Nanobody variants against a haemolysin activator HlyB domain protein

The target was the haemolysin activator HlyB C-terminal domain-containing protein from Gammaproteobacteria.

Target sequence: MVHRDALSKTSLSVGLAHLRTNNYIDGSRLDVSSHRLSELQWGINHGRRVGSAFVNVDLGMQSGIGLLDAQAEDERDRFGNRQANARYRKYTATVSYLQPFTLWGESFSFTSLATGQRSEDMLFSPQRMSLGGSSSVRGFKDQQLNGDSGGYWRNDLRWSRPVLVDWLRPAFGEYGVSLGYDQGVIRNDRYNGTTHGRVSSNSVELFARGKHVSTSVTFAHSLERPAVMSEREAPIYFRMDFYL

Starting nanobody, numbered sequentially along the chain: EVQLVESGGGLVQPGGSLTLSCAASGFTLGDFSTAWYRQAPGKKRELVAGISRYGRTKYMDSVKGRFTISRDNAKNSVYLQMNSLRAEDTAVYYCATALVTPDDVVFNEKYAALWGQGTLVTVSS

Predicted structure:
């Protein structure tokens, strides 16, 4: 169902997803890391303009169920230990904020994205929250923090300008700089009680986008880290896209 | 005032062409992802084409080769050139700005907070 007026949109959704993940060693399926999941999904999404800002709230619930050739529920692995099973419940919330603005003729935007999930069940890998990397907390590339419950919060202040030099324009049509700050937290890691805590990072992205090519380089730096993430990191992310 | 305004819809014969435009005011389109969606009567809204803030484009399969999305930063506008129109292309076409996601090239309706009012395209004999 979709409701819309001049300033807002609200939608409700119900869905079913069937996921298969198979991992192999020397051509043999590795059961411990291979998963078959059927998931009933519920969602409510509200997007709204507030002055010149855009705000979106997305709330969801995912339930693992025994339909469509789902992996059978098994509370114990072949060694007798407790394990994740195909019957689970996970709640999600995502808030997005987007504020464009102009200052002294220059184009800026501020974006803030907070997303999290909560589950009291032991989740399979595809359903767990993972912190670290260019899509979550940018200051951690080689170390990750995972769990059944947690979230992250990304913030970016972006400035862009068109390229006015004719010979550069086809490749670098627009260019800019983005400053980033990320936080993340993991709670209730049932698989490893020592992989919990809080992480944060900052970053600087230099980007250019043209008609057929887009490039960016992001320099990130780890700030807060829990004891289990013993190394500071300063990853560099490089991206180049070609398109017609 | 922050808004998107679509224009260019109308009645056209099968095989004909139309150019839809989406003009933004109060913000810079080039800093966001923008997409065209359409909704035929009795059907759910579907993504037609999108253009990321980096200029990368995406099209639904049924319009590839016939439709072209483009952005003109000087006019602060996004366009949808529609060629070889068919009766099944009849719908109200909407322009929307997508909120930032971790993956800039993903066009997801649930993150589109700013929408235009729509422009009707009718393809009929």
């Amino acid at each position: 169902m979709v409701h819309r007026d001049a300033l807002s949109k609200t939608s409700l959704s119900v869905g079913l997803a069937h996921l298969r993940t198979n991992n192999y060693i020397d051509g043999s399926r590795l059961d411990v890391s291979s998963h078959r999941l059927s998931e009933l999904q519920w969602g409510i999404n509200h997007g709204r303009r507030v002055g010149s800002a855009f705000v979106n709230v997305d709330l969801g619930m995912q339930s693992g169920i025994g339909l469509l050739d789902a992996q059978a529920e098994d509370e114990r692995d072949r060694f007798g230990n407790r394990q994740a099973n195909a019957r689970y419940r996970k709640y999600t919330a995502t808030v997005s904020y987007l504020q464009p603005f102009t200052l002294w003729g220059e184009s800026f935007s501020f974006t803030s994205l907070a997303t999290g999930q909560r589950s009291e069940d032991m989740l399979f890998s595809p359903q767990r929250m993972s912190l670290g990397g260019s899509s979550s907390v940018r200051g951690f590339k080689d170390q990750q923090l995972n769990g059944d419950s947690g979230g992250y919060w990304r913030n970016d202040l972006r400035w862009s300008r068109p390229v006015l030099v004719d010979w550069l324009r086809p490749a670098f049509g627009e260019y800019g700089v983005s400053l980033g700050y990320d936080q993340g937290v993991i709670r209730n890691d049932r698989y490893n009680g020592t992989t919990h805590g809080r992480v944060s990072s900052n970053s600087v992205e230099l980007f250019a986008r043209g008609k057929h090519v887009s490039t960016s380089v992001t320099f990130a730096h780890s700030l807060e880290r829990p004891a289990v993430m013993s190394e500071r990191e300063a990853p560099i992310y490089f991206r180049m896209d070609f398109y017609l | 005032e922050v808004q998107l305004v679509e224009s260019g819809g109308g009645l056209v014969q099968p095989g004909g062409s139309l150019t839809l435009s989406c003009a933004a005011s109060g913000f810079t389109l080039g800093d966001f992802s923008t997409a065209w969606y359409r909704q035929a009567p009795g059907k759910k809204r579907e993504l037609v084409a999108g253009i990321s803030r980096y200029g990368r484009t995406k099209y639904m399969d049924s319009v590839k080769g016939r439709f072209t999305i483009s952005r003109d930063n000087a006019k602060n506008s996004v366009y949808l050139q529609m060629n070889s129109l068919r009766a099944e292309d009849t719908a109200v076409y909407y322009c929307a700005t997508a909120l930032v996601t971790p993956d800039d090239v993903v066009f997801n309706e649930k993150y589109a907070a700013l929408w235009g009012q729509g422009t009707l395209v009718t393809v009929s004999s």

All structures and effects described here were predicted, and none was measured.

1. The first design changed binder arginine 53 to tyrosine and leucine 114 to methionine. Of the two, this variant and the starting baseline, the better predicted binder was the baseline. Arg53 had sat near the like-charged target Arg158, and Leu114 against target Phe54. The variant could not be placed reliably, and neither substitution could be blamed alone.

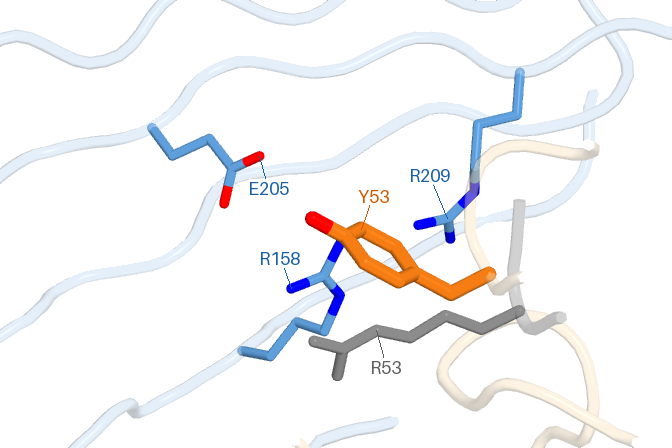
Arginine 53 to tyrosine, with the old side chain gray, the new one orange, and target Arg158, Glu205 and Arg209 blue. Dashes in these pictures mark polar contacts in a single prediction; a bond that most other predictions lack is treated as absent in the text.

2. Following arginine 56 to glycine in CDR2, predicted affinity was about the same, and the baseline stayed. Arg56 had lain near target Arg239, whereas glycine made no lasting contact. That pairing of like charges apparently cost little.

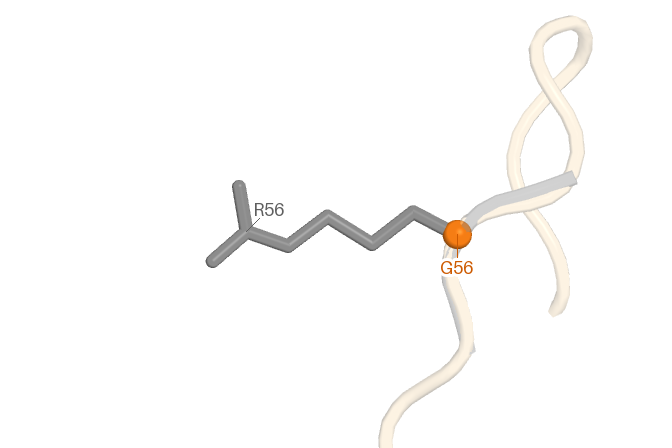
Arginine 56 to glycine, with the old binder superposed on the new pose.

3. In the presence of tyrosine 111 to leucine, modelled binding appeared enhanced, and this became the baseline. The CDR3 tyrosine had rested on target Thr94; leucine met target Leu113 instead, plausibly a better hydrophobic match. Binder Tyr54 also gained packing and a hydrogen bond with target Ser216.

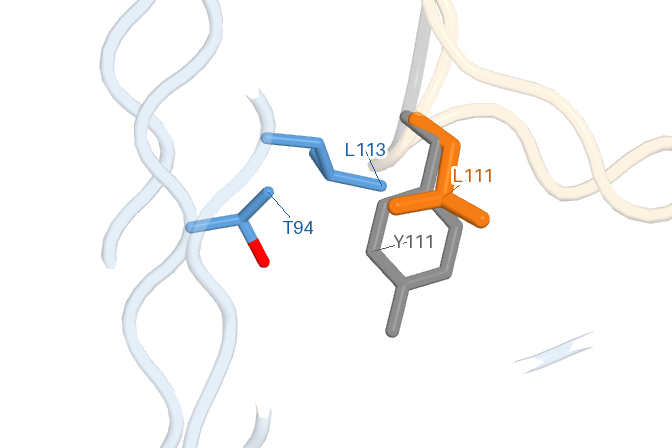
Tyrosine 111 to leucine beside target Thr94 and Leu113, with the old binder superposed on the new pose.

4. With threonine 101 to aspartate and alanine 112 to methionine, the predicted hold tightened, and both were kept. Position 101 went from grazing target Arg154 to grazing target Ser135, while position 112 only brushed target Asn56 throughout. These contacts did not explain the gain.

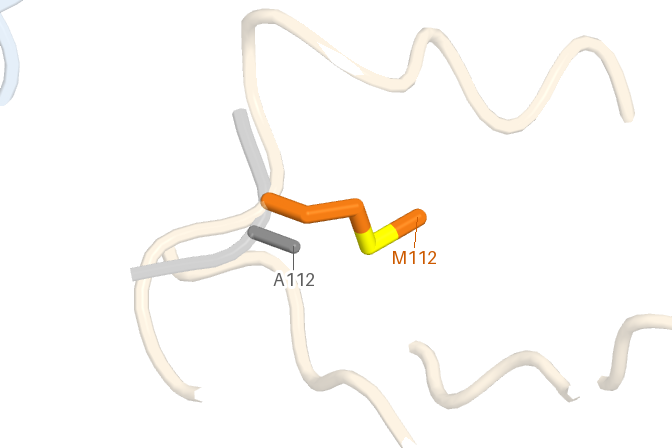
Alanine 112 to methionine in close-up.

5. Between the baseline and a design with lysine 110 to arginine and leucine 111 to tyrosine, the baseline was predicted to bind better. Position 110 made only glancing contacts either way. Leu111 had lain against target Leu113 and Thr115; tyrosine traded Thr115 for packing and a hydrogen bond with target Tyr152, and binder Val2 left target Phe54. This echoed the earlier preference for leucine, though Arg110 may have contributed.

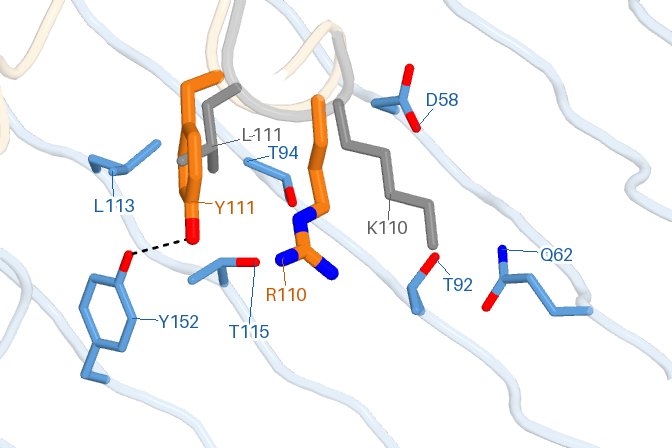
Lysine 110 to arginine and leucine 111 to tyrosine, with target residues including Asp58, Leu113, Thr115 and Tyr152.

6. After tyrosine 54 to leucine and valine 105 to glycine, computed affinity increased, and both entered the baseline. Leu54 gave up a hydrogen bond to target Glu205 but added target Ser214 to its packing on Ser216 and Arg239, keeping the backbone bond to target Tyr243. Binder Leu99 shifted from target Leu98 to Thr111, and binder Val100 and Asp101 engaged target Ser135. Leucine may have fitted these strands better, although position 105, without a stable contact before or after, could have acted through CDR3 flexibility.

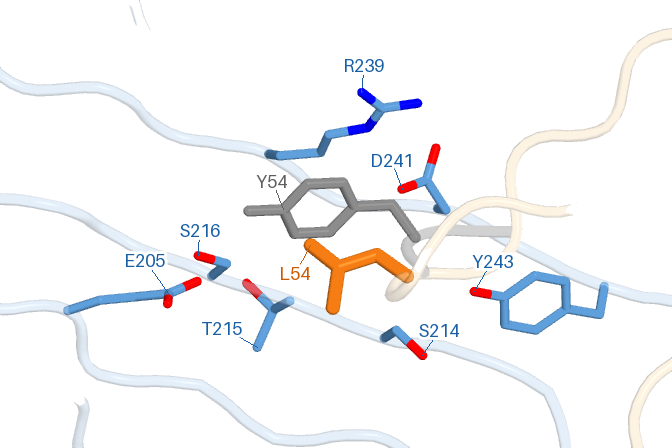
Tyrosine 54 to leucine, with target residues including Glu205, Ser214, Ser216 and Arg239.

7. With glycine 30 to aspartate and leucine 54 to phenylalanine present, predicted binding appeared greatly diminished, and both were dropped. Gly30 had skimmed target Arg209, and Leu54 had lain across target Ser214, Ser216 and Arg239. No dependable arrangement emerged, so crowding by either larger residue remained conjecture.

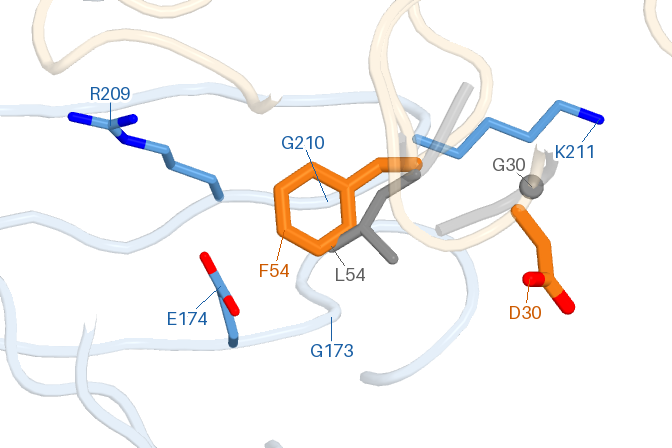
Glycine 30 to aspartate and leucine 54 to phenylalanine near target Glu174, Arg209 and Lys211, with the old binder superposed on the new pose.

8. With glycine 26 to glutamate and leucine 54 to valine, the modelled hold was essentially unchanged, and the baseline stood. Position 26 still only grazed target Pro100, which binder Phe27 no longer covered. Val54 leaned on target Arg239 and Asp241, suggesting that a smaller aliphatic residue could also serve.

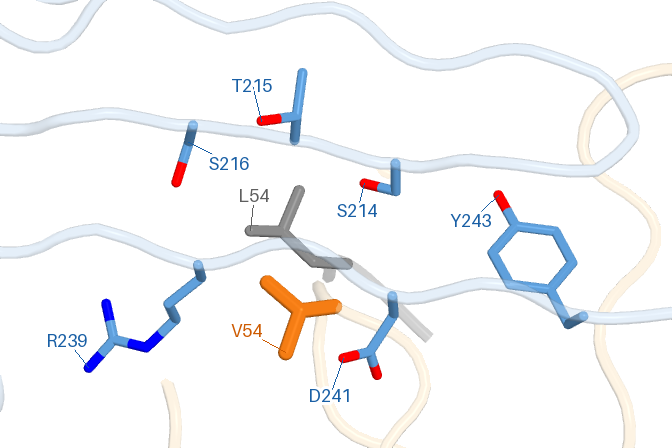
Leucine 54 to valine, with target residues including Ser214, Ser216, Arg239 and Asp241.

9. Of the baseline and the proline 102 to aspartate design, the better predicted binder was the baseline. Both residues merely brushed target Ser135, but binder Asp103 lost its hydrogen bond to that serine. New contacts from binder Leu99 and Ala113 did not compensate. Proline's rigidity may have kept the loop aligned.

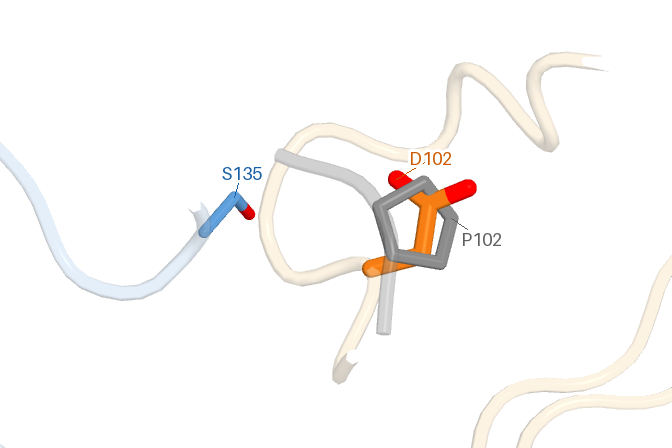
Proline 102 to aspartate beside target Ser135.

10. Following threonine 28 to serine and phenylalanine 32 to aspartate, expected affinity fell sharply, and neither was kept. Thr28 had been peripheral, whereas Phe32 had covered target Leu98 and Thr111. A carboxylate would probably suit that nonpolar contact poorly, but the substitutions were not separated and the binder's placement was uncertain.

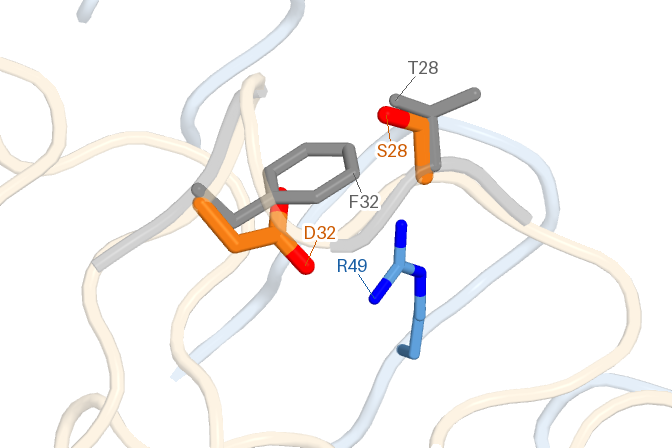
Threonine 28 to serine and phenylalanine 32 to aspartate with target Arg49, the old binder superposed on the new pose.

11. In the presence of leucine 54 to arginine and aspartate 101 to proline, computed binding appeared far weaker, leaving the baseline in place. No convincing complex formed. Arginine might have repelled target Arg239, where leucine had packed, and proline might have disrupted the backbone hydrogen bond to target Ser135.

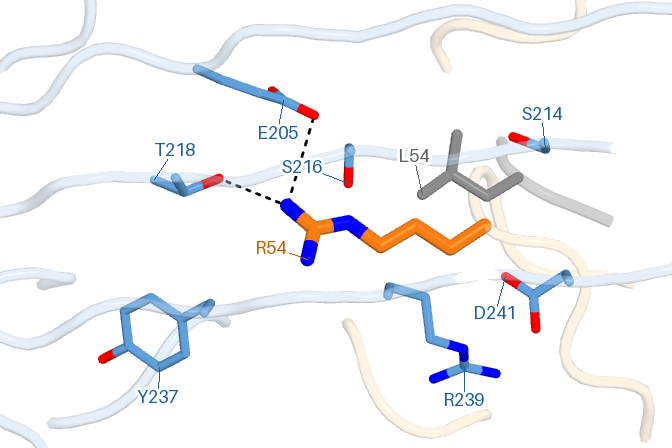
Leucine 54 to arginine, with target residues including Glu205, Arg239 and Asp241.

12. With arginine 53 to proline and valine 100 to isoleucine, the predicted hold loosened greatly, and both were discarded. In the baseline, Arg53 formed a salt bridge with target Glu205, and Val100 nestled among target Leu113, Ser135 and Arg154. Without a trustworthy model, a lost bridge, a distorted CDR2 and crowding by isoleucine were all possible.

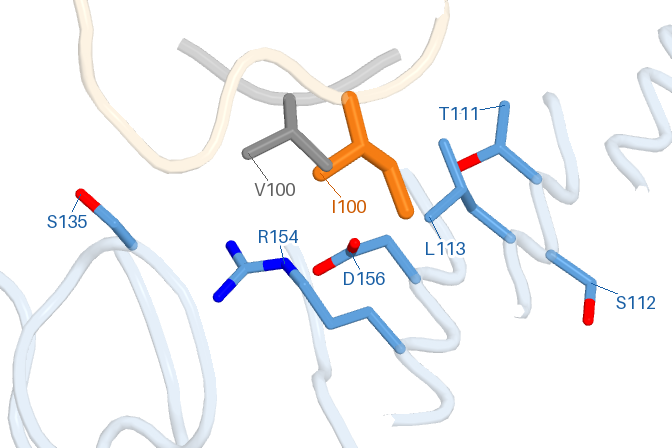
Valine 100 to isoleucine, with target residues including Leu113, Ser135 and Arg154.

13. Between the baseline and the valine 100 to histidine design, neither was predicted to bind clearly better, so valine stayed. Of valine's partners, histidine retained only target Leu113, and binder Asp101 lost its bond to target Ser135. Gains elsewhere, including hydrogen bonds from binder Thr28 and Asp31 to target Ser107 and Ser160, may have offset such losses.

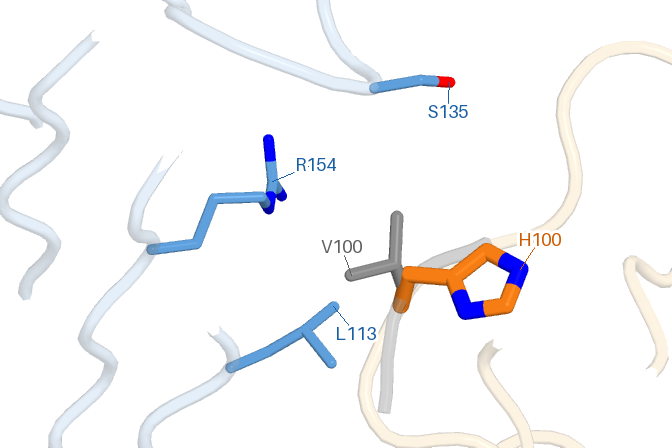
Valine 100 to histidine beside target Leu113, Ser135 and Arg154.

14. After aspartate 31 to serine, predicted affinity decreased steeply, and aspartate was retained. This CDR1 residue had lain against target Arg158 and formed a salt bridge with target Arg209. Serine offered only a backbone hydrogen bond to Arg158, and binder Asp103 lost its bonds to target Ser134 and Ser135. The basic patch seemed to need a negative charge.

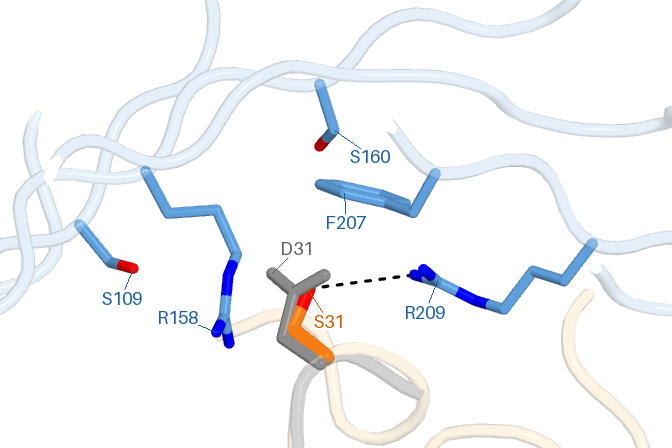
Aspartate 31 to serine, with target residues including Arg158 and Arg209.

15. With leucine 54 to valine and alanine 113 to lysine present, modelled binding appeared much diminished, and the baseline remained. No reliable binding mode was found. Val54 had been tolerated in design 8, so suspicion fell, without proof, on Lys113, a long cation where alanine had just reached target Phe54, Asn56 and Ser96.

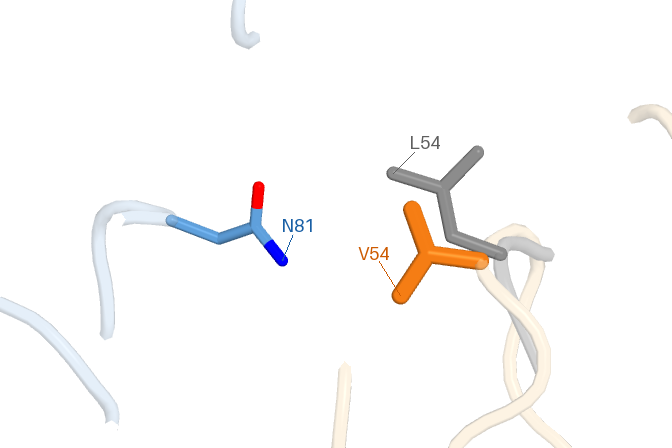
Leucine 54 to valine with target Asn81, the old binder superposed on the new pose.

16. With aspartate 31 to tyrosine and aspartate 103 to serine, the computed hold loosened drastically, and neither was adopted. The complex was poorly defined, plausibly because it lacked both the charge that had paired with target Arg209 and the aspartate that had bonded to target Ser134 and Ser135.

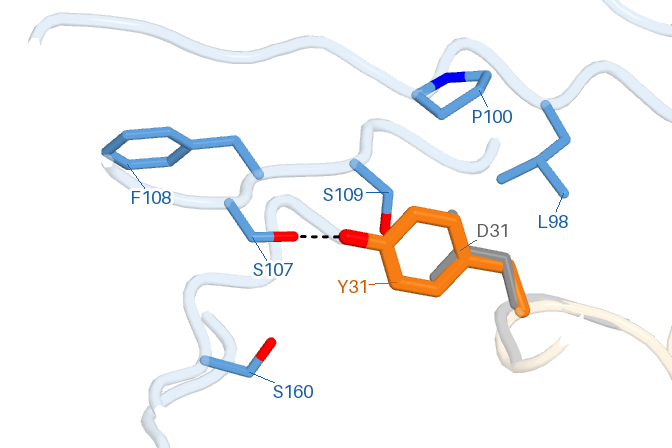
Aspartate 31 to tyrosine near target Leu98, Pro100 and Ser107, with the old binder superposed on the new pose.

Design 6 was the best overall, carrying Leu54, Asp101, Gly105, Leu111 and Met112. It was predicted to bind far better than the start, with moderate confidence in its interface.

Final sequence: EVQLVESGGGLVQPGGSLTLSCAASGFTLGDFSTAWYRQAPGKKRELVAGISRLGRTKYMDSVKGRFTISRDNAKNSVYLQMNSLRAEDTAVYYCATALVDPDDGVFNEKLMALWGQGTLVTVSS

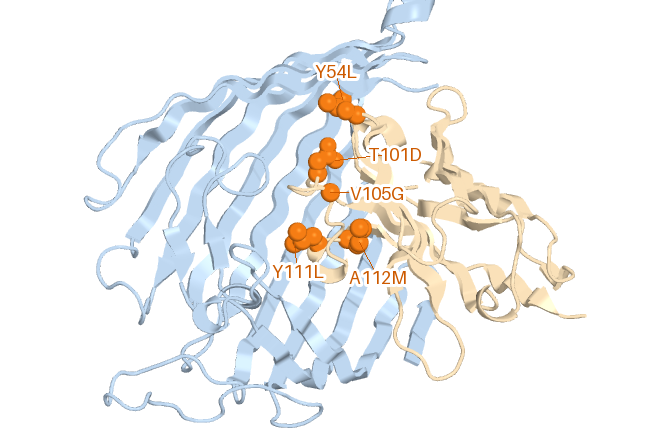
The final complex, with the target pale blue, the binder pale orange, and side chains that differ from the start as orange spheres.

The predictions favored an acidic residue at binder position 31, facing target Arg158 and Arg209, and leucine over tyrosine at 111, near target Leu113 and Thr115. They also favored proline over aspartate at 102, between binder Asp101 and Asp103, which bonded to the target's Ser134–Ser135 loop. Less directly, paired substitutions supported a modest aliphatic side chain at binder position 54, phenylalanine at 32 against target Leu98, arginine at 53 opposite target Glu205, and a small residue at 113. Binder Val2, Phe27 and Leu114 added hydrophobic packing around target Phe54 and Pro100, while binder position 56 tolerated glycine and 100 tolerated histidine.

The clearest thing to avoid was removing the charge at 31. Designs that introduced charge at 32, 54 or 113, or proline at 53 or 101, were also predicted to bind far worse, though each carried a second substitution.